User: The target is a DUF5405 domain-containing protein.

Target sequence: MVHLIENYYAIPNNMGFTLAVDKGKTDKEGNKTYDTIGYCGSFEETISLLRRKVVDQRLQNGLYELSEALTVIENVKEEIKAAITNESDQ

Starting minibinder: MSRREKRILLELSGAAFEEALRMEDAREAAAYLQRMARRYARRPEHRDAARLLELIVDFYPEPEDLYRVMRRGREAARRGLERLDAQ

Predicted complex (target, then binder):
């Protein structure tokens, strides 16, 4: 299980990756559970899906104003880039 | 962002979305947005518009998402220009 950004995770499997989110849920045995966002055939597809999901979350219903949307989209791109490259000075 | 910079962003992005939305093929629309991004990037005052178009094509490769975002972008540009004109 690979932590990405915020509460999003990539779960490796035989066919690729599952993008998942931790919403603080547990099963009846007390084990942490994750909600599935989608199934991806590659890590690159997983990151592409993650980018869309995070941008949509931060904009709530899509684009607010274009100047604000530009800032949000750039921030999401840079945050994900930093998380997967372990560079924190960007 | 200054009022002038906002107007340039809205006018250029809106024009690009309007033209791309006339295209029935999503690959053609995406290629058009990329061409406009490269053209806009030639001038510093157009860089925000260039960057927005580039990011939209990069983030929204699926046809349904691309057309949805372009429609919303066109509407946001129109509203933003109306707000600037009302000031």
């Amino acid at each position: 299980m690979v932590h990405l950004i915020e509460n999003y995770y990539a779960i490796p499997n035989n066919m690729g990756f599952t993008l998942a989110v931790d919403k603080g849920k547990t099963d009846k045995e007390g084990n942490k559970t994750y909600d599935t966002i989608g199934y991806c055939g590659s890590f690159e597809e997983t990151i592409s899906l993650l980018r869309r999901k995070v941008v949509d979350q931060r904009l709530q219903n899509g684009l607010y104003e274009l100047s604000e949307a530009l800032t949000v989209i750039e921030n999401v791109k840079e945050e994900i880039k930093a998380a997967i490259t372990n560079e924190s000075d960007q | 962002m200054s009022r002038r910079e906002k107007r340039i962003l809205l006018e250029l992005s809106g024009a690009a979305f309007e033209e791309a939305l006339r295209m029935e093929d999503a690959r053609e629309a995406a290629a058009y947005l990329q061409r406009m991004a490269r053209r806009y990037a030639r001038r510093p005052e157009h860089r925000d518009a260039a960057r927005l178009l580039e990011l939209i094509v990069d983030f929204y490769p699926e046809p349904e998402d691309l057309y949805r975002v372009m429609r919303r972008g066109r509407e946001a540009a129109r509203r933003g220009l109306e707000r600037l004109d009302a000031q």

All structures and effects on binding here are computed predictions, not measurements. What does the binder mutation L55→K do in the first trial?

Advisor: L55→K is predicted to weaken binding greatly. In the parent sequence, the best design so far, L55 sits on helix 3 against target I73 and E74. The lysine variant has no reliable bound structure, probably because a charged side chain is a poor partner for the hydrophobic I73, even with a glutamate nearby. Leucine stays.

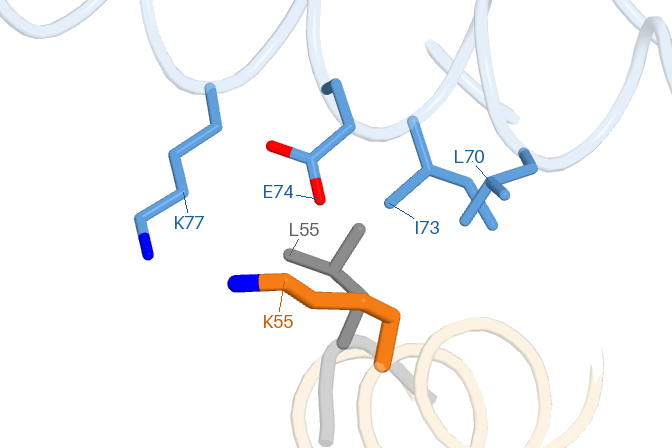
Binder L55→K, with the old side chain in gray, the new one in orange, and target L70, I73, E74 and K77 in blue. Only one of the repeated predictions is pictured each time, with dashes for its possible hydrogen bonds; the text follows the consensus of the predictions, so the two can differ.

User: What about F17→I + P61→E?

Advisor: The pair is predicted to be very harmful and is dropped. Binder F17, on helix 1, only grazes target L66, while the loop residue P61 brushes target S48 and R52. Such slight contacts don't explain the result. The binder's own packing or loop shape may suffer, but the two effects can't be separated.

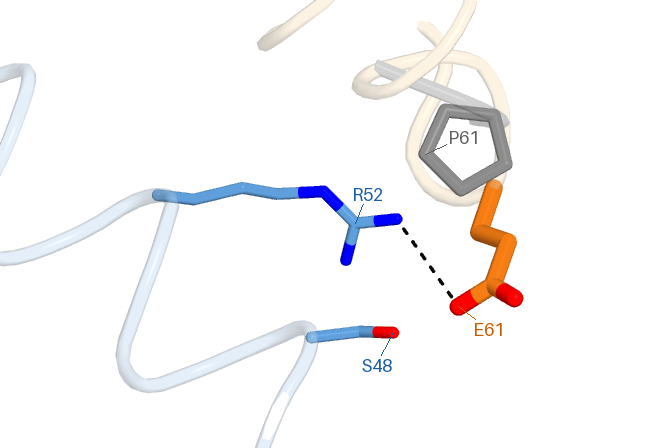
Binder P61→E beside target S48 and R52.

User: How does G73→R + A76→Y fare?

Advisor: Predicted binding is much weaker, so neither is kept. Both positions lie on binder helix 4, where A76 rests against target L66 and G73 just reaches it. The variant can't be placed with confidence. There may be too little room near L66 for one or both larger side chains.

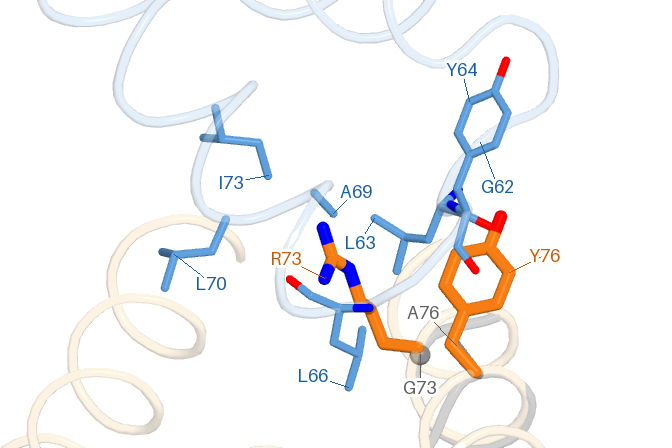
Binder G73→R + A76→Y laid onto the parent's pose, with target residues including Y64, L66 and L70.

User: And D58→Y + F59→Y?

Advisor: Together they are predicted to weaken binding sharply, and both are discarded. On binder helix 3, D58 forms salt bridges with target R51 and K77, while F59 nestles among target R51, V55, I73 and K77. One tyrosine removes a complementary charge and the other adds a hydroxyl to a possibly snug site, so either could be responsible.

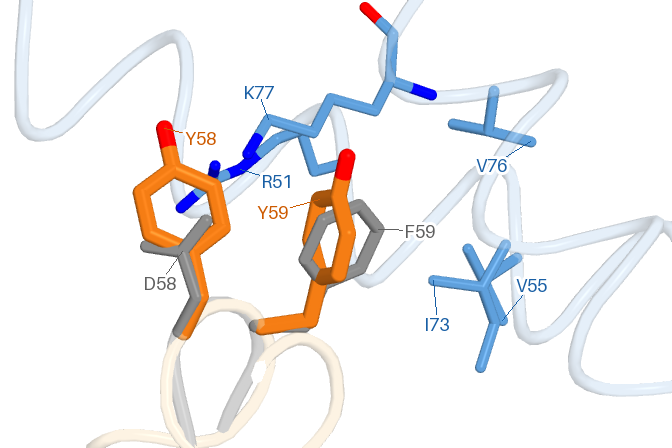
Binder D58→Y + F59→Y laid onto the parent's pose, with target R51, V55, I73, V76 and K77.

User: What happens with Y60→F?

Advisor: It is predicted to be very harmful, so tyrosine remains. Binder Y60, in the loop after helix 3, lies against target R52. Phenylalanine could in principle do the same, yet no dependable complex emerges. That packing alone doesn't account for the loss, which suggests a role for the tyrosine hydroxyl.

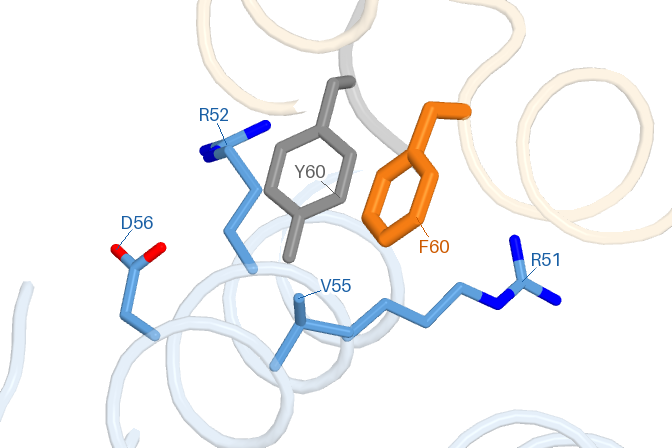
Binder Y60→F near target R51, R52, V55 and D56.

User: And Y60→D at the same position?

Advisor: This too is predicted to weaken binding greatly and is dropped. Aspartate might seem a natural partner for target R52, but it is short and lacks the ring that lies against that arginine. Taken with the phenylalanine result, this suggests the site needs a polar group held at tyrosine's reach.

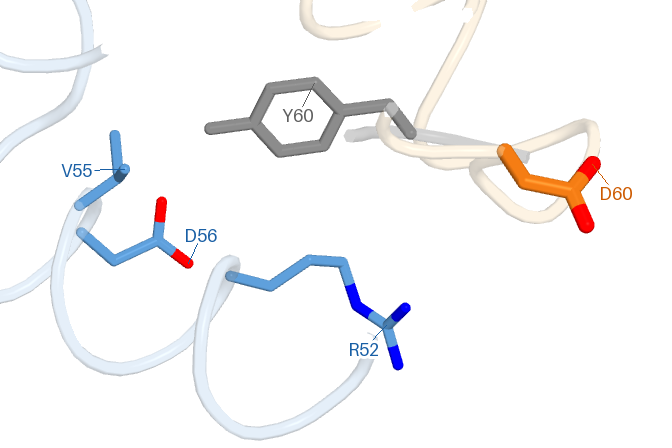
Binder Y60→D laid onto the parent's pose, with target R52, V55 and D56.

User: What does L52→Y do?

Advisor: It is predicted to be harmless, with binding about unchanged. On binder helix 3, L52 touches target L66 and L70. Tyrosine keeps both and also reaches target A69 and I73, while binder R72 gains contact with target Y64. This hydrophobic patch apparently has room for a ring, but the added contacts bring no clear benefit, so the parent sequence keeps leucine.

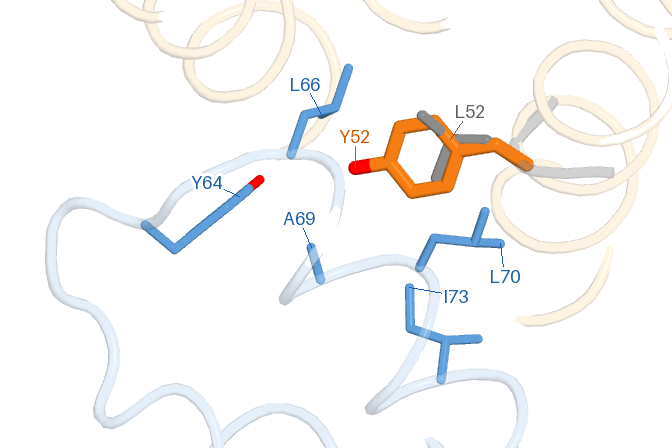
Binder L52→Y among target Y64, L66, A69, L70 and I73.

User: How about D58→E?

Advisor: D58→E is predicted to strengthen binding and becomes part of the parent sequence. Glutamate preserves the salt bridges to target R51 and K77. A backbone hydrogen bond between binder D58 and target R51 disappears, as does the salt bridge from binder R83 to target E65. The contacts alone don't explain the gain, though the longer side chain may meet the two positive charges at a better angle.

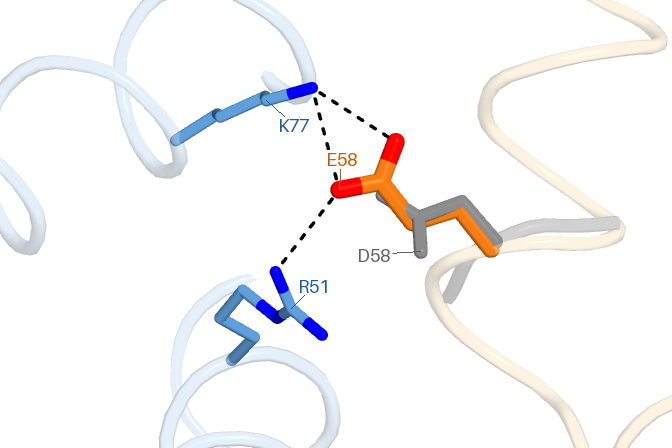
Binder D58→E with target R51 and K77.

User: With E58 in place, what does F59→W do?

Advisor: Binding is predicted to weaken substantially, and F59 is retained. Its ring fits against target V55 and I73 and the long side chains of target R51 and K77. Tryptophan yields no trustworthy bound arrangement, plausibly because its larger ring system doesn't fit that space.

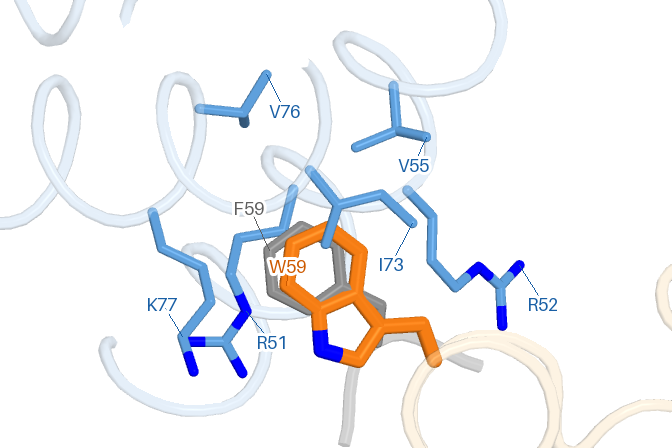
Binder F59→W among target R51, R52, V55, I73, V76 and K77.

User: What is the outcome of L10→F + E58→R?

Advisor: The combination is predicted to be very harmful and is set aside. Binder L10, on helix 1, contacts target L66, and binder E58 pairs with target R51 and K77. Arginine would put a positive charge beside two others. Repulsion is a reasonable guess, although the bulkier phenylalanine may also contribute.

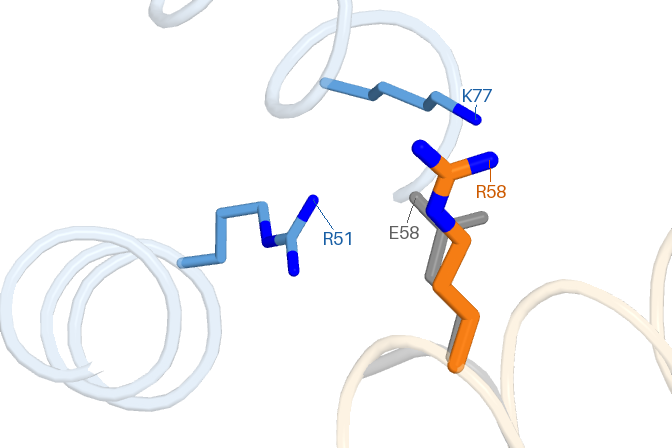
Binder E58→R laid onto the parent's pose, with target R51 and K77.

User: How does L55→K behave in the current parent sequence?

Advisor: Again it is predicted to weaken binding greatly, so leucine stays. Binder L55 still lies against target I73 and E74, and the lysine variant again has no convincing placement. E58 evidently doesn't make up for losing this nonpolar side chain.

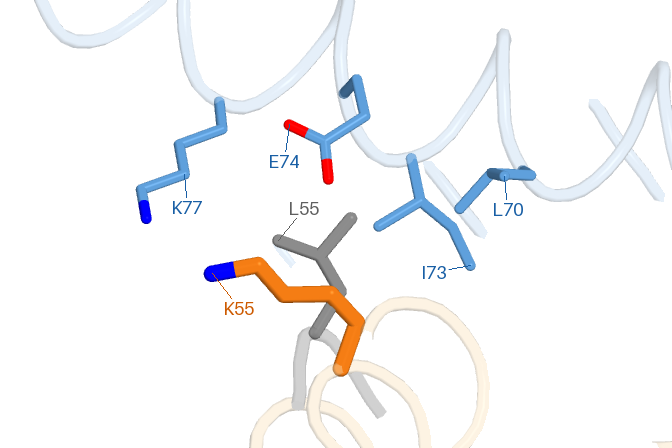
Binder L55→K beside target L70, I73, E74 and K77.

User: What about F59→E?

Advisor: A large loss of binding is predicted, and the mutation is dropped. Target R51 and K77 might attract a glutamate, but it can't replace the phenyl ring's packing against target V55 and I73. Along with the tryptophan and tyrosine variants, this points to a site suited to a nonpolar ring of phenylalanine's size.

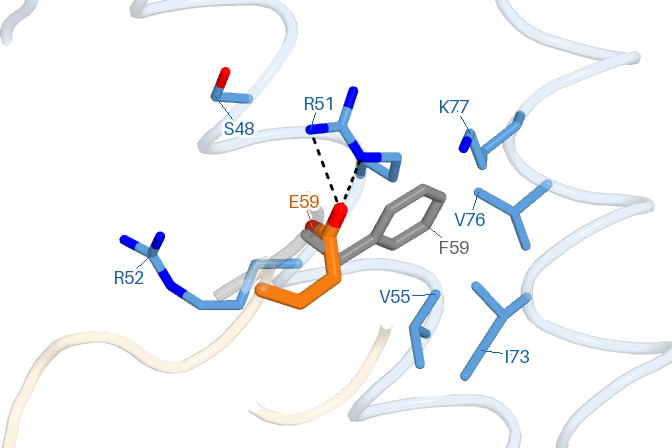
Binder F59→E with target residues including R51, V55, I73 and K77.

User: How does R68→W turn out?

Advisor: It is predicted to be very harmful, so arginine is kept. In the current parent sequence, R68 on helix 4 forms a salt bridge with target D56. Tryptophan has no charge to offer that aspartate and adds rigid bulk, either of which could explain why no reliable complex is found.

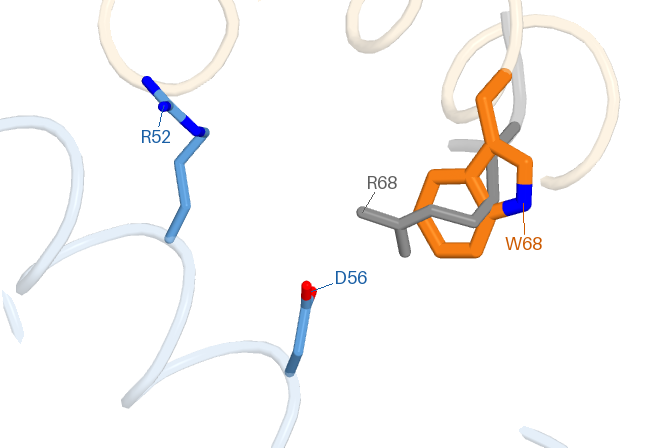
Binder R68→W near target R52 and D56.

User: And R51→A + Y60→E?

Advisor: These are predicted to weaken binding severely, and neither carries forward. The binder's R51, on helix 3, leans on target L70 and pairs with target E74, though it also sits near the like-charged target K77. Alanine would relieve that repulsion but give up both favorable contacts. Binder Y60 now shows a hydrogen bond to target D56 as well as packing against target R52, consistent with a role for its hydroxyl. Either mutation could be costly.

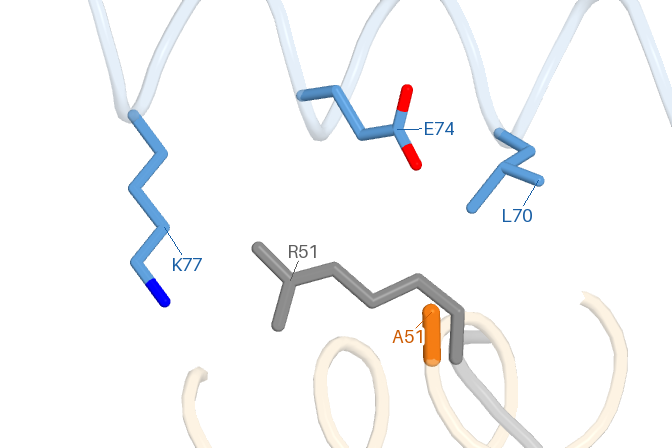
Binder R51→A with target L70, E74 and K77.

User: What does K6→L + R83→Y do?

Advisor: Predicted binding falls steeply, leaving the parent sequence as it is. Binder K6, on helix 1, rests against target E65 and forms a salt bridge with it, while binder R83, on helix 4, only skims that glutamate. Removing both positive charges around E65 may be the cause, but this trial isolates neither.

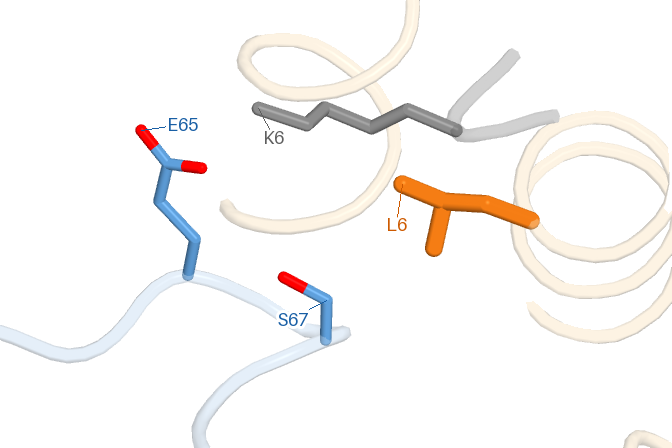
Binder K6→L beside target E65 and S67.

User: What happens with L52→F?

Advisor: The predicted effect is neutral, so leucine stays. Like tyrosine, phenylalanine keeps the contacts with target L66 and L70 and adds target A69 and I73. Elsewhere, binder E58 gains packing against target R51, while binder R51 loses its contact with target L70. The position seems to tolerate large side chains without rewarding the extra size.

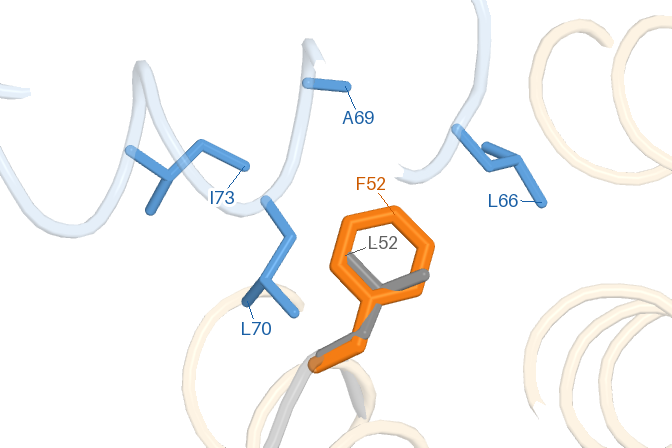
Binder L52→F among target L66, A69, L70 and I73.

User: How about D65→T?

Advisor: D65→T is predicted to be very harmful and is discarded. Binder D65, on helix 4, sits against target R52 and forms a salt bridge with it. The threonine variant has no well-defined bound position, probably because a neutral side chain can't balance the arginine's charge.

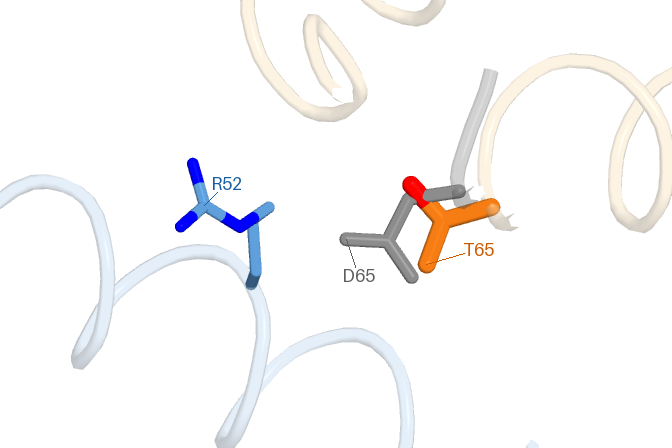
Binder D65→T with target R52.

User: What does L9→F + L10→Q do?

Advisor: The pair is predicted to be helpful, and both mutations enter the parent sequence. On binder helix 1, F9 keeps leucine's contacts with target L66 and S67 and extends to target L70, while Q10 still touches target L66. On helix 4, binder A76 now meets target Y64, and binder R79 lies against target L63 and hydrogen bonds to the backbone of target Y64. Binder M1 loses contact with target S67, and binder K6 loses its salt bridge to target E65. Fuller coverage of the hydrophobic patch may outweigh those losses, but neither mutation can be credited alone.

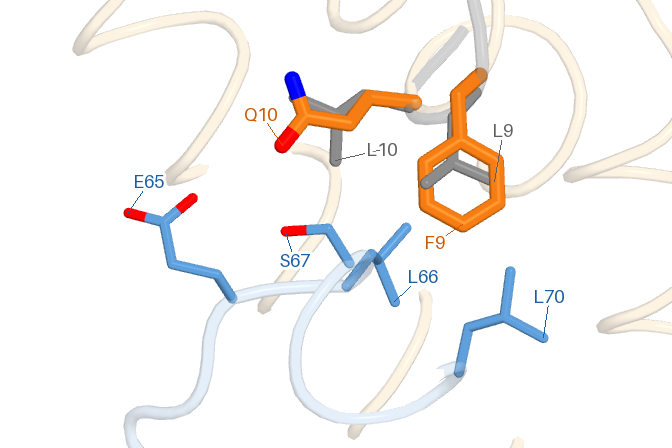
Binder L9→F + L10→Q with target E65, L66, S67 and L70.

User: Which design is best overall?

Advisor: It is the one carrying L9→F + L10→Q + D58→E, which is predicted to bind far better than the starting sequence, with a confidently modelled interface.

Its sequence: MSRREKRIFQELSGAAFEEALRMEDAREAAAYLQRMARRYARRPEHRDAARLLELIVEFYPEPEDLYRVMRRGREAARRGLERLDAQ

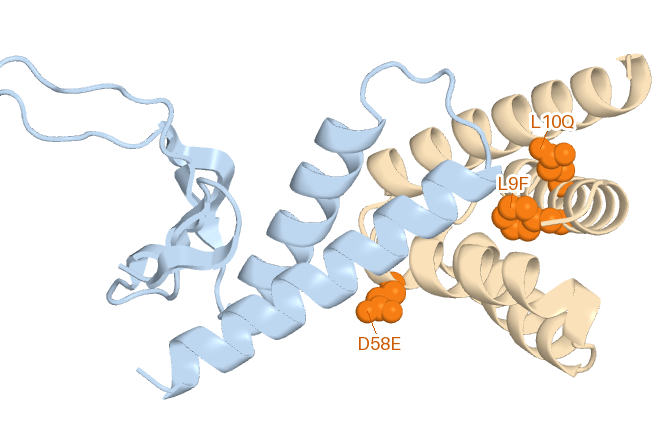
The whole final complex, with the target in pale blue, the binder in pale orange, and the side chains that differ from the start as orange spheres.

User: What does this target want from a binder?

Advisor: The predictions favor nonpolar cover for target L66, L70, I73 and V55, supplied mainly by binder F9, L52, L55 and F59. Binder position 59 does best with phenylalanine among the residues tried, whereas position 52 accepts leucine, phenylalanine or tyrosine. F9 is favored in combination with Q10.

Around that surface, they favor complementary charges. Binder position 58 suits an acid, preferably glutamate, facing target R51 and K77, and binder D65 pairs with target R52. Binder arginines 51, 68 and 83 meet target E74, D56 and E65, respectively. Binder position 60 suits tyrosine, which both lies against target R52 and hydrogen bonds to target D56.

The predictions argue against lysine at binder position 55, charge or extra bulk at 59, replacing Y60, and removing the charges at 65 or 68. On the less direct evidence of paired mutations, they also disfavor a positive charge at binder position 58, enlarging G73 and A76 together, removing both charges at K6 and R83, and changing F17 and P61 together.